# Designing a minibinder against a STAS/SEC14 domain-containing protein

The target, a STAS/SEC14 domain-containing protein from Rhodospirillales: MIELLPETKGNLIAVKMSGTVTEADMDMYFGRVEEIFLQERIEHLLLDWSELDGWAPGARTVGTWFGMHHRALMGRVAVLADNIWEDETVRITDIFQSATVRRFTPAEREKAMAWIREG

The starting binder, 94 residues long: SLTKQEQLDMYKSDLKTLVKFAKDDGLDTGSDEVLKAIDKATTLETLEKLTIDYAEMNEAGANDPKSSPDAAINYKSMAKHLRKLAKEVAAAAQ

Co-folded model of the target and the binder:
């Protein structure tokens, strides 16, 4: 499941991914996020993976496609994730070449938000 | 706007990103050969053809009876996005 979080405001998009995320989930979500990108100058991203179990077939391809088209994002990307997601966090860093990407533990949500606000 | 060379470099990077991602996901249908060919491409027209050729290889992977159901879905998704990229490259080549 993918849900837009209430922290989504101004130049920040905040998203929670939980359970097994499907290709259809990613397609629907990115349609909504693209509307925000057209209306706002988005600089920062919060990815909440604290309840993420994995990616269904095709889901990662959609995520990679979206990241490629927004690689010029120049702010801060915070990833709330257990260390089992380290390789996926590295892939995000490779996609967002201009942004500063940092992983926080799920318990460090407020620290991650403070770090984004400093940017 | 970008020059033709800047567009070529950007789309080469995009195609490499998709190929490397497919390889990391275990979708290794000619990935090393495609990466070498991307490095040699000097025109958007050549890159467009290469993108379509790689999409066809992923479509073949999706239809291969040896592919698992999950791999077939991944191959189909990859081919779909490669064909979208090829359209972008073709438009830039105009």
């Amino acid at each position: 499941m993918i849900e837009l979080l209430p922290e989504t405001k101004g130049n920040l998009i905040a998203v929670k991914m939980s359970g097994t995320v499907t290709e259809a989930d990613m397609d629907m979500y990115f349609g909504r996020v693209e509307e925000i990108f057209l209306q706002e100058r988005i600089e920062h991203l919060l990815l909440d993976w604290s309840e993420l179990d994995g990616w269904a077939p095709g889901a990662r391809t959609v995520g990679t496609w979206f990241g490629m088209h927004h690689r010029a994002l120049m702010g801060r990307v915070a990833v709330l994730a257990d260390n089992i997601w380290e390789d996926e966090t590295v892939r995000i860093t490779d996609i967002f070449q201009s942004a500063t990407v940092r992983r926080f533990t799920p318990a460090e949500r407020e620290k991650a938000m403070a770090w984004i606000r400093e940017g | 706007s970008l020059t033709k060379q800047e567009q070529l470099d950007m789309y080469k990077s995009d195609l490499k990103t998709l190929v490397k991602f497919a390889k990391d996901d275990g979708l290794d249908t000619g990935s090393d050969e495609v990466l070498k060919a991307i490095d040699k491409a000097t025109t958007l027209e050549t890159l467009e053809k290469l993108t379509i050729d790689y999409a066809e290889m992923n479509e073949a992977g999706a239809n291969d009876p040896k592919s698992s159901p999950d791999a077939a879905i991944n191959y189909k998704s990859m081919a779909k996005h490669l064909r979208k990229l090829a359209k972008e490259v073709a438009a830039a080549a105009q």

The target site centered on the helical residues T61, V62, T64, W65 and M68. Around them lay the loop residues P57 and G58, the polar H69, acidic E23 and D27, and basic R60, R71 and R91. The binder met this surface with helices 1 and 4.

All structures and effects on binding described here were computed, not measured. Each mutant was built from and compared with the reference, the best design up to that point.

## I73F and L85T

In binder helix 4, I73 rested against target P57, and L85 against target W65. Substituting both was expected to reduce affinity greatly.

F73 reached target E23 and G58 as well as P57. T85 still touched W65, but binder K84 no longer did. The smaller, polar threonine may have covered the indole ring poorly, although the two effects could not be separated.

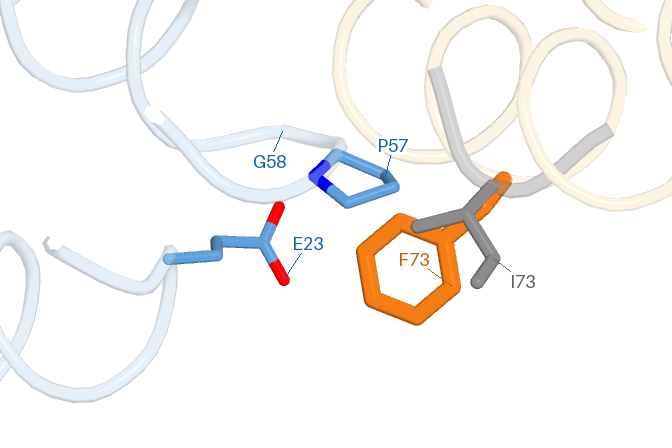
I73F near target E23, P57 and G58, with the old side chain gray, the new one orange and target residues blue. The close-ups each come from a single predicted structure, whose polar contacts are dashed; some don't hold up in repeat predictions, and the text doesn't count them.

## S13V and M78V

Binder S13, in helix 1, hydrogen-bonded to target R71, while M78, in helix 4, lay against target T61. The double mutant was predicted to bind more tightly and became the reference.

V13 only grazed target R71 and Q97, and V78 only grazed T61. The old contacts were evidently dispensable, but their loss did not explain the gain, and neither valine could be credited alone.

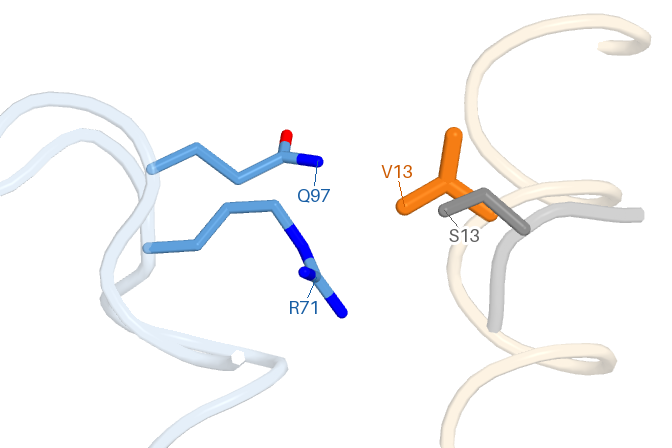
S13V with target R71 and Q97.

## I73F and L85P

Binder I73, beside target P57, again became phenylalanine, while L85, beside target W65, became proline. Much weaker binding was predicted.

The mutant could not be placed reliably on the target. Proline lacks a backbone amide hydrogen and may have disrupted helix 4, though F73 could also have contributed.

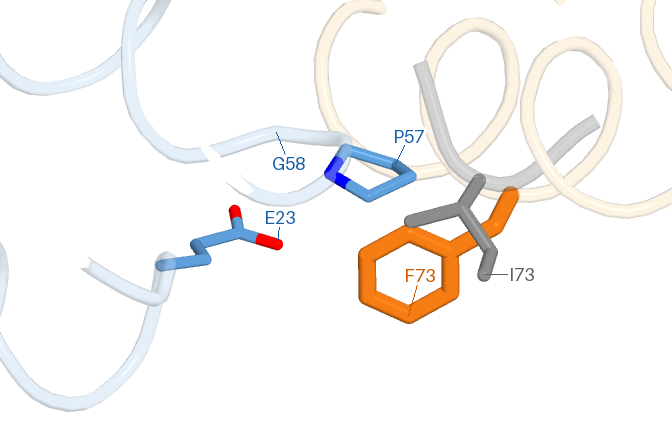
I73F, laid onto the earlier design's pose, with target E23, P57 and G58.

## L85N

Here the binder leucine against target W65 was substituted alone. The expected result was a large reduction in affinity.

N85 hydrogen-bonded to W65, and across the interface binder F21 slipped from target R60 and T61 toward I95. A hydrogen bond apparently could not replace leucine's nonpolar fit against the ring.

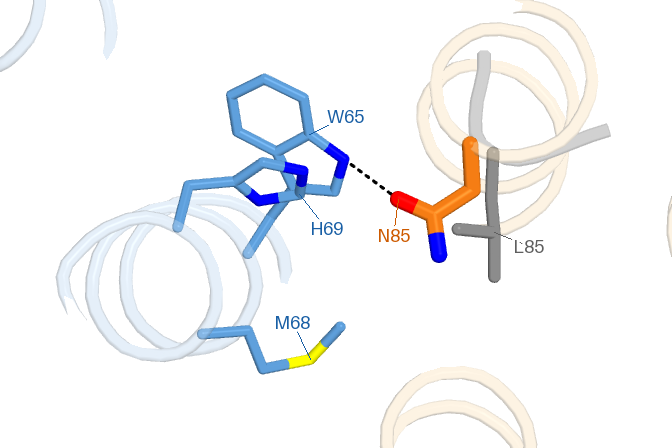
L85N with target W65, M68 and H69.

## E88L

Binder E88, in helix 4, leaned on target W65 and hydrogen-bonded to H69. With leucine there, the binder was predicted to bind more weakly.

L88 made only glancing contact with either residue. Glutamate probably suited this spot because its methylene groups could meet the ring while its carboxylate engaged the histidine.

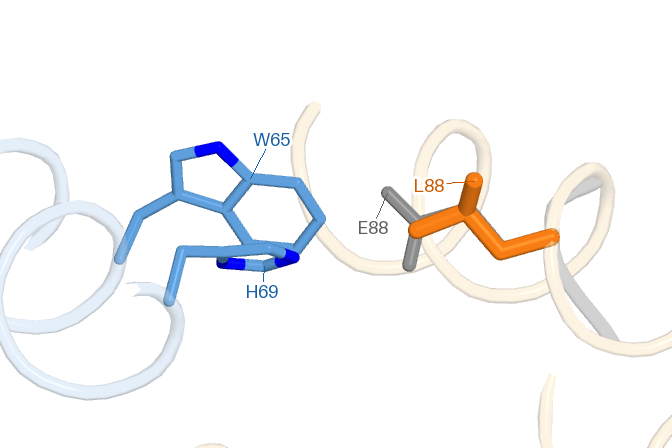
E88L with target W65 and H69.

## L18I and D24A

In binder helix 1, L18 touched target W65 and M68, and D24 brushed target R91. Together, the substitutions were expected to reduce affinity sharply.

I18 kept M68 but lost W65, and A24 made no lasting contact. Binder T17 also left M68, and F21 left R60 and T61. Isoleucine's branching near the backbone may have spoiled the fit, but the lost charge could also have mattered.

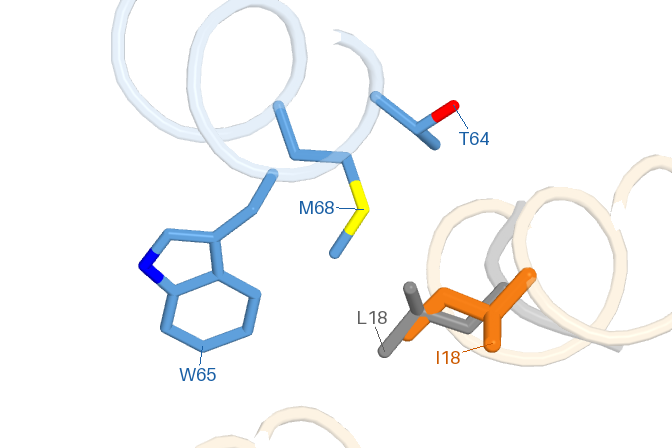
L18I with target T64, W65 and M68.

## F21A and S77A

Binder F21, in helix 1, lay across target R60, T61 and T64. S77, in helix 4, touched T61 and hydrogen-bonded to target E23. Predicted affinity was essentially unchanged, so the reference was kept.

A21 still met R60 and T64, and A77 met T61, but both S77's hydrogen bond and binder K80's salt bridge to E23 disappeared. New contacts from binder D24 and D25 to R60, and V78 to T61, may have compensated.

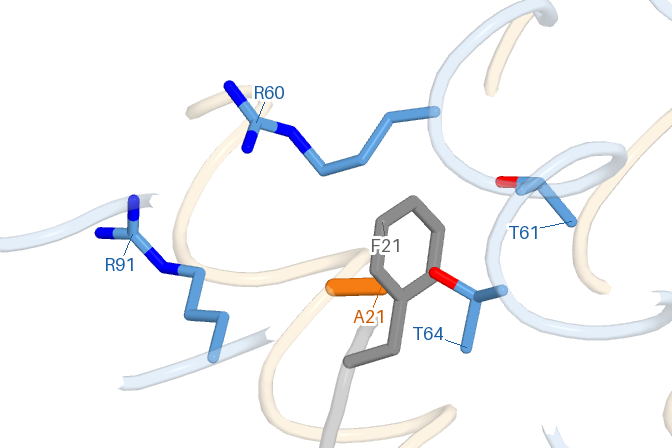
F21A with target R60, T61, T64 and R91.

## K80A and L85V

Binder K80, in helix 4, formed a salt bridge with target E23, and L85 sat against W65. This pair was predicted to bind far more weakly.

A80 no longer engaged the target, while V85 still touched W65. Since the preceding mutant had lost the same bridge without a net cost, the shorter valine was the likelier cause, though it was not tested alone.

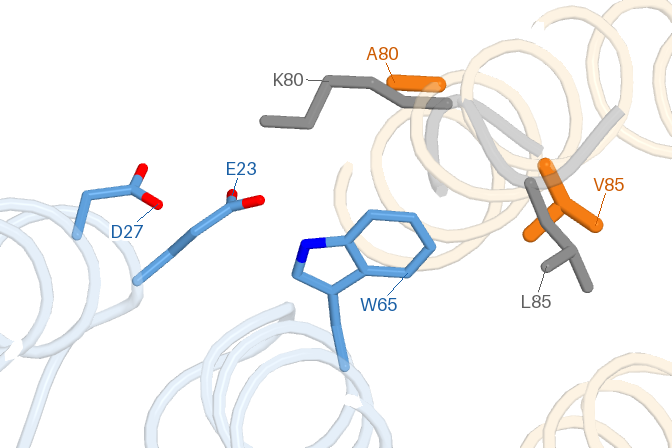
L85V and K80A with target E23, D27 and W65.

## D70N and E88A

Toward opposite ends of the binder's helix 4 contact surface, D70 touched target P57, and E88 engaged W65 and H69. Removing both charges was expected to reduce affinity substantially.

N70 stayed against P57, whereas A88 lost both partners. That fit the E88L result, although D70N might have added to the cost.

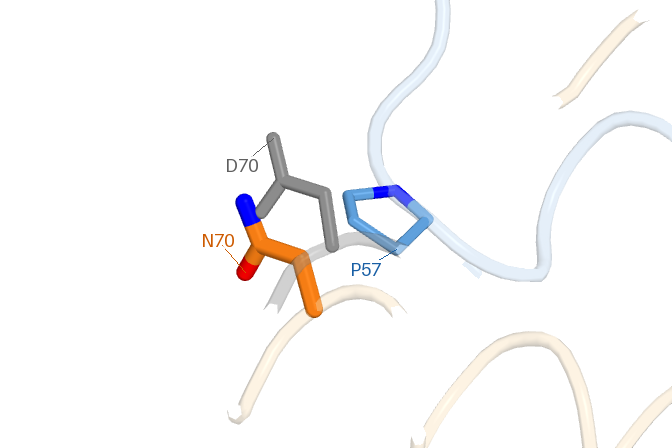
D70N with target P57.

## L85F

An aromatic ring replaced the binder leucine facing target W65. The prediction was for much weaker binding.

F85 touched W65, but binder F21 again moved from target R60 and T61 toward I95. Hydrophobicity alone thus seemed insufficient at position 85, and shape probably mattered too.

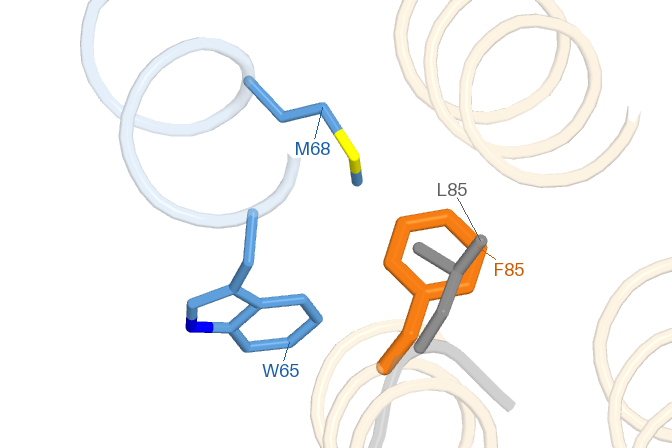
L85F with target W65 and M68.

## N74Y and S77N

In binder helix 4, N74 rested on target P57 and hydrogen-bonded to the G58 backbone, while S77 engaged E23 and T61. Enlarging both was expected to reduce affinity severely.

No dependable bound arrangement emerged. Crowding near the target loop was a plausible reason, but it could not be assigned to either substitution.

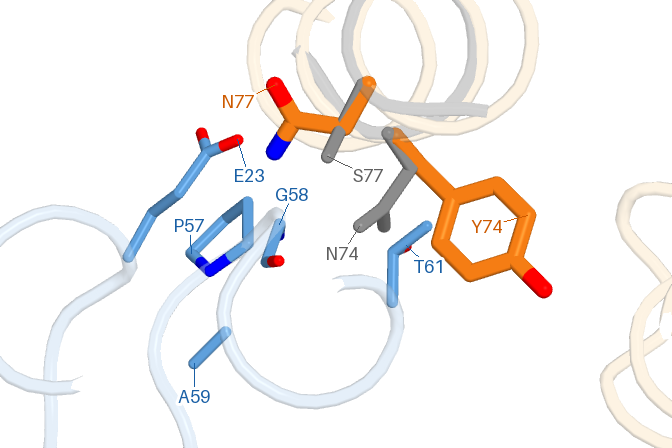
S77N and N74Y, laid onto the earlier design's pose, with target E23, P57, G58, A59 and T61.

## F21H

Binder F21 contacted target R60, T61 and T64 through a nonpolar side chain. Histidine in its place was expected to enhance affinity, and this mutant became the reference.

H21 preserved those contacts and added hydrogen bonds to T61 and T64. Its polar ring probably suited the threonine hydroxyls better. This also fit the earlier tolerance of alanine alongside S77A, which had suggested that phenylalanine's bulk contributed little.

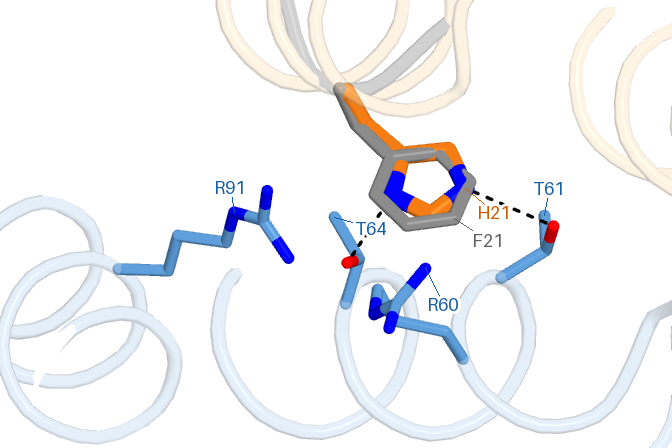
F21H with target R60, T61, T64 and R91.

## N74D

Binder N74, which touched target P57 and bonded to the G58 backbone, became aspartate. Predicted binding stayed about level, and the substitution was not retained.

D74 made the same contacts. Both side chains are similar in size and can accept a hydrogen bond, which likely made them interchangeable.

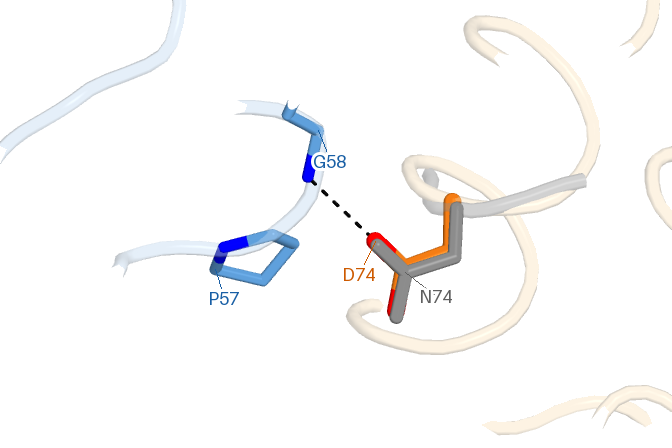
N74D with target P57 and G58.

## K40G

Binder K40 lay in helix 2, without a persistent target contact. Glycine was expected to leave affinity much the same, and the reference stood.

G40 was likewise outside the interface, which probably explained the indifference.

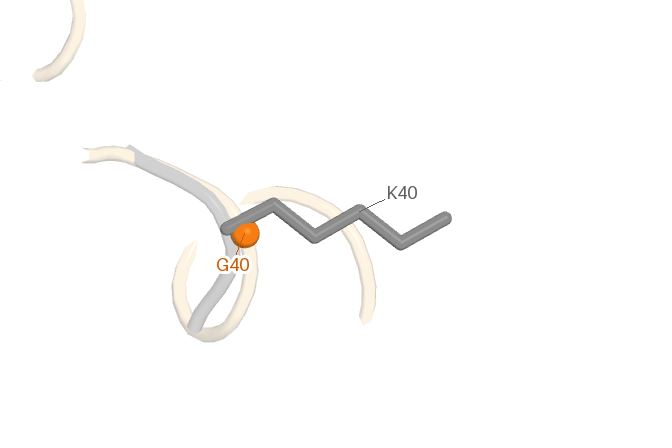
K40G, with no target residue close enough to be drawn.

## K80R

Binder K80 paired with target E23. The arginine mutant was predicted to bind about as tightly and was not carried forward.

R80 bridged to both E23 and D27. Such peripheral charge pairs may add little because water competes for them.

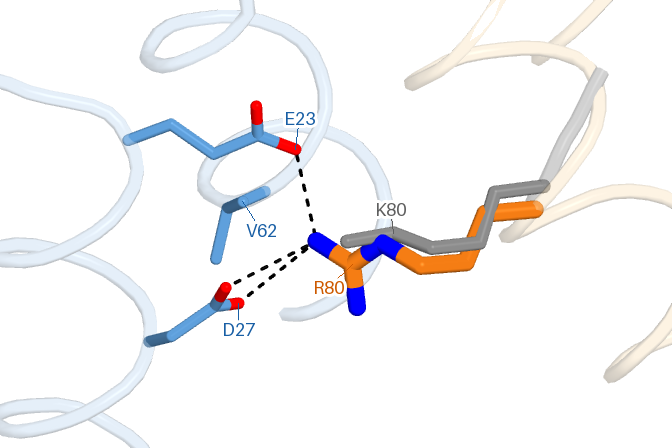
K80R with target E23, D27 and V62.

## L85W

Binder L85, against target W65, became tryptophan. A large reduction in affinity was expected.

W85 reached target W65, M68 and H69, but helix 1 contacts suffered: binder T17 lost M68, L18 lost W65, and H21 shifted from R60 toward R91 and D94. The bulky ring probably displaced its neighbors.

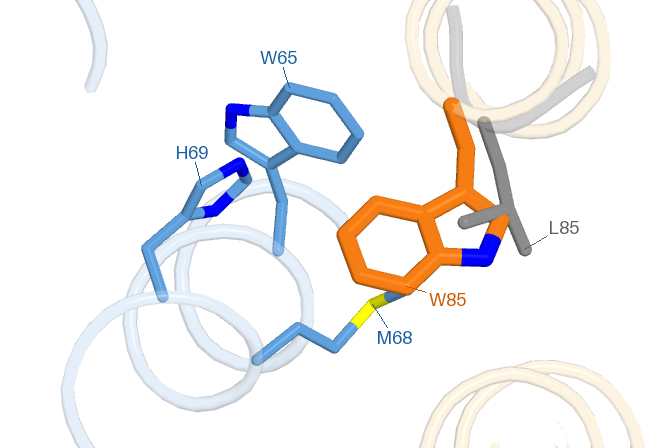
L85W with target W65, M68 and H69.

## The final design

The best design carried S13V, F21H and M78V: SLTKQEQLDMYKVDLKTLVKHAKDDGLDTGSDEVLKAIDKATTLETLEKLTIDYAEMNEAGANDPKSSPDAAINYKSVAKHLRKLAKEVAAAAQ

It was predicted to bind far more tightly than the starting binder, with a confidently modelled interface.

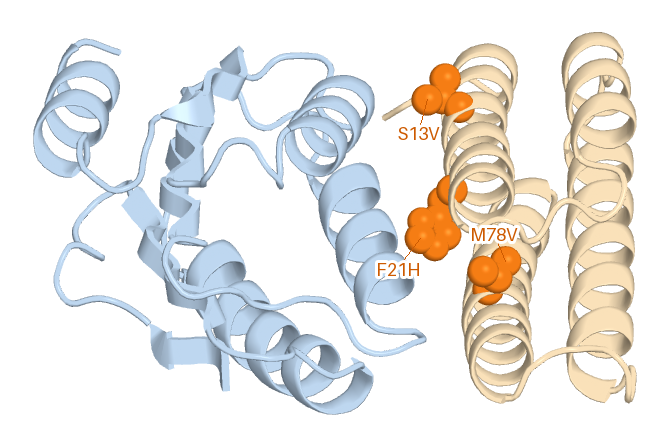
The final complex, with the target pale blue, the binder pale orange and side chains that differ from the start as orange spheres.

## What the target wanted from a binder

The predictions favored a close nonpolar fit around target W65 and M68. Leucine at binder position 85 was the clearest preference, since every mutant with a smaller, polar, aromatic or proline residue there fared far worse. Glutamate was favored at 88, meeting W65 and H69, and so was leucine at 18, on less direct evidence. At 21, histidine was preferred for its hydrogen bonds to target T61 and T64.

Binder H81, against target T61, V62 and W65, and the salt bridges from binder D14, D24 and D25 to target R71, R91 and R60 also carried the final interface, but none was tested alone. Valines at 13 and 78 were favored as a pair.

Near target P57 and G58, the predictions favored a compact hydrogen-bond acceptor at binder position 74 and a small residue at 77, while lysine and arginine served equally at 80. They argued against enlarging 74 and 77 together, stripping the carboxylate from 88, or seeking extra contacts at the expense of the fit around W65.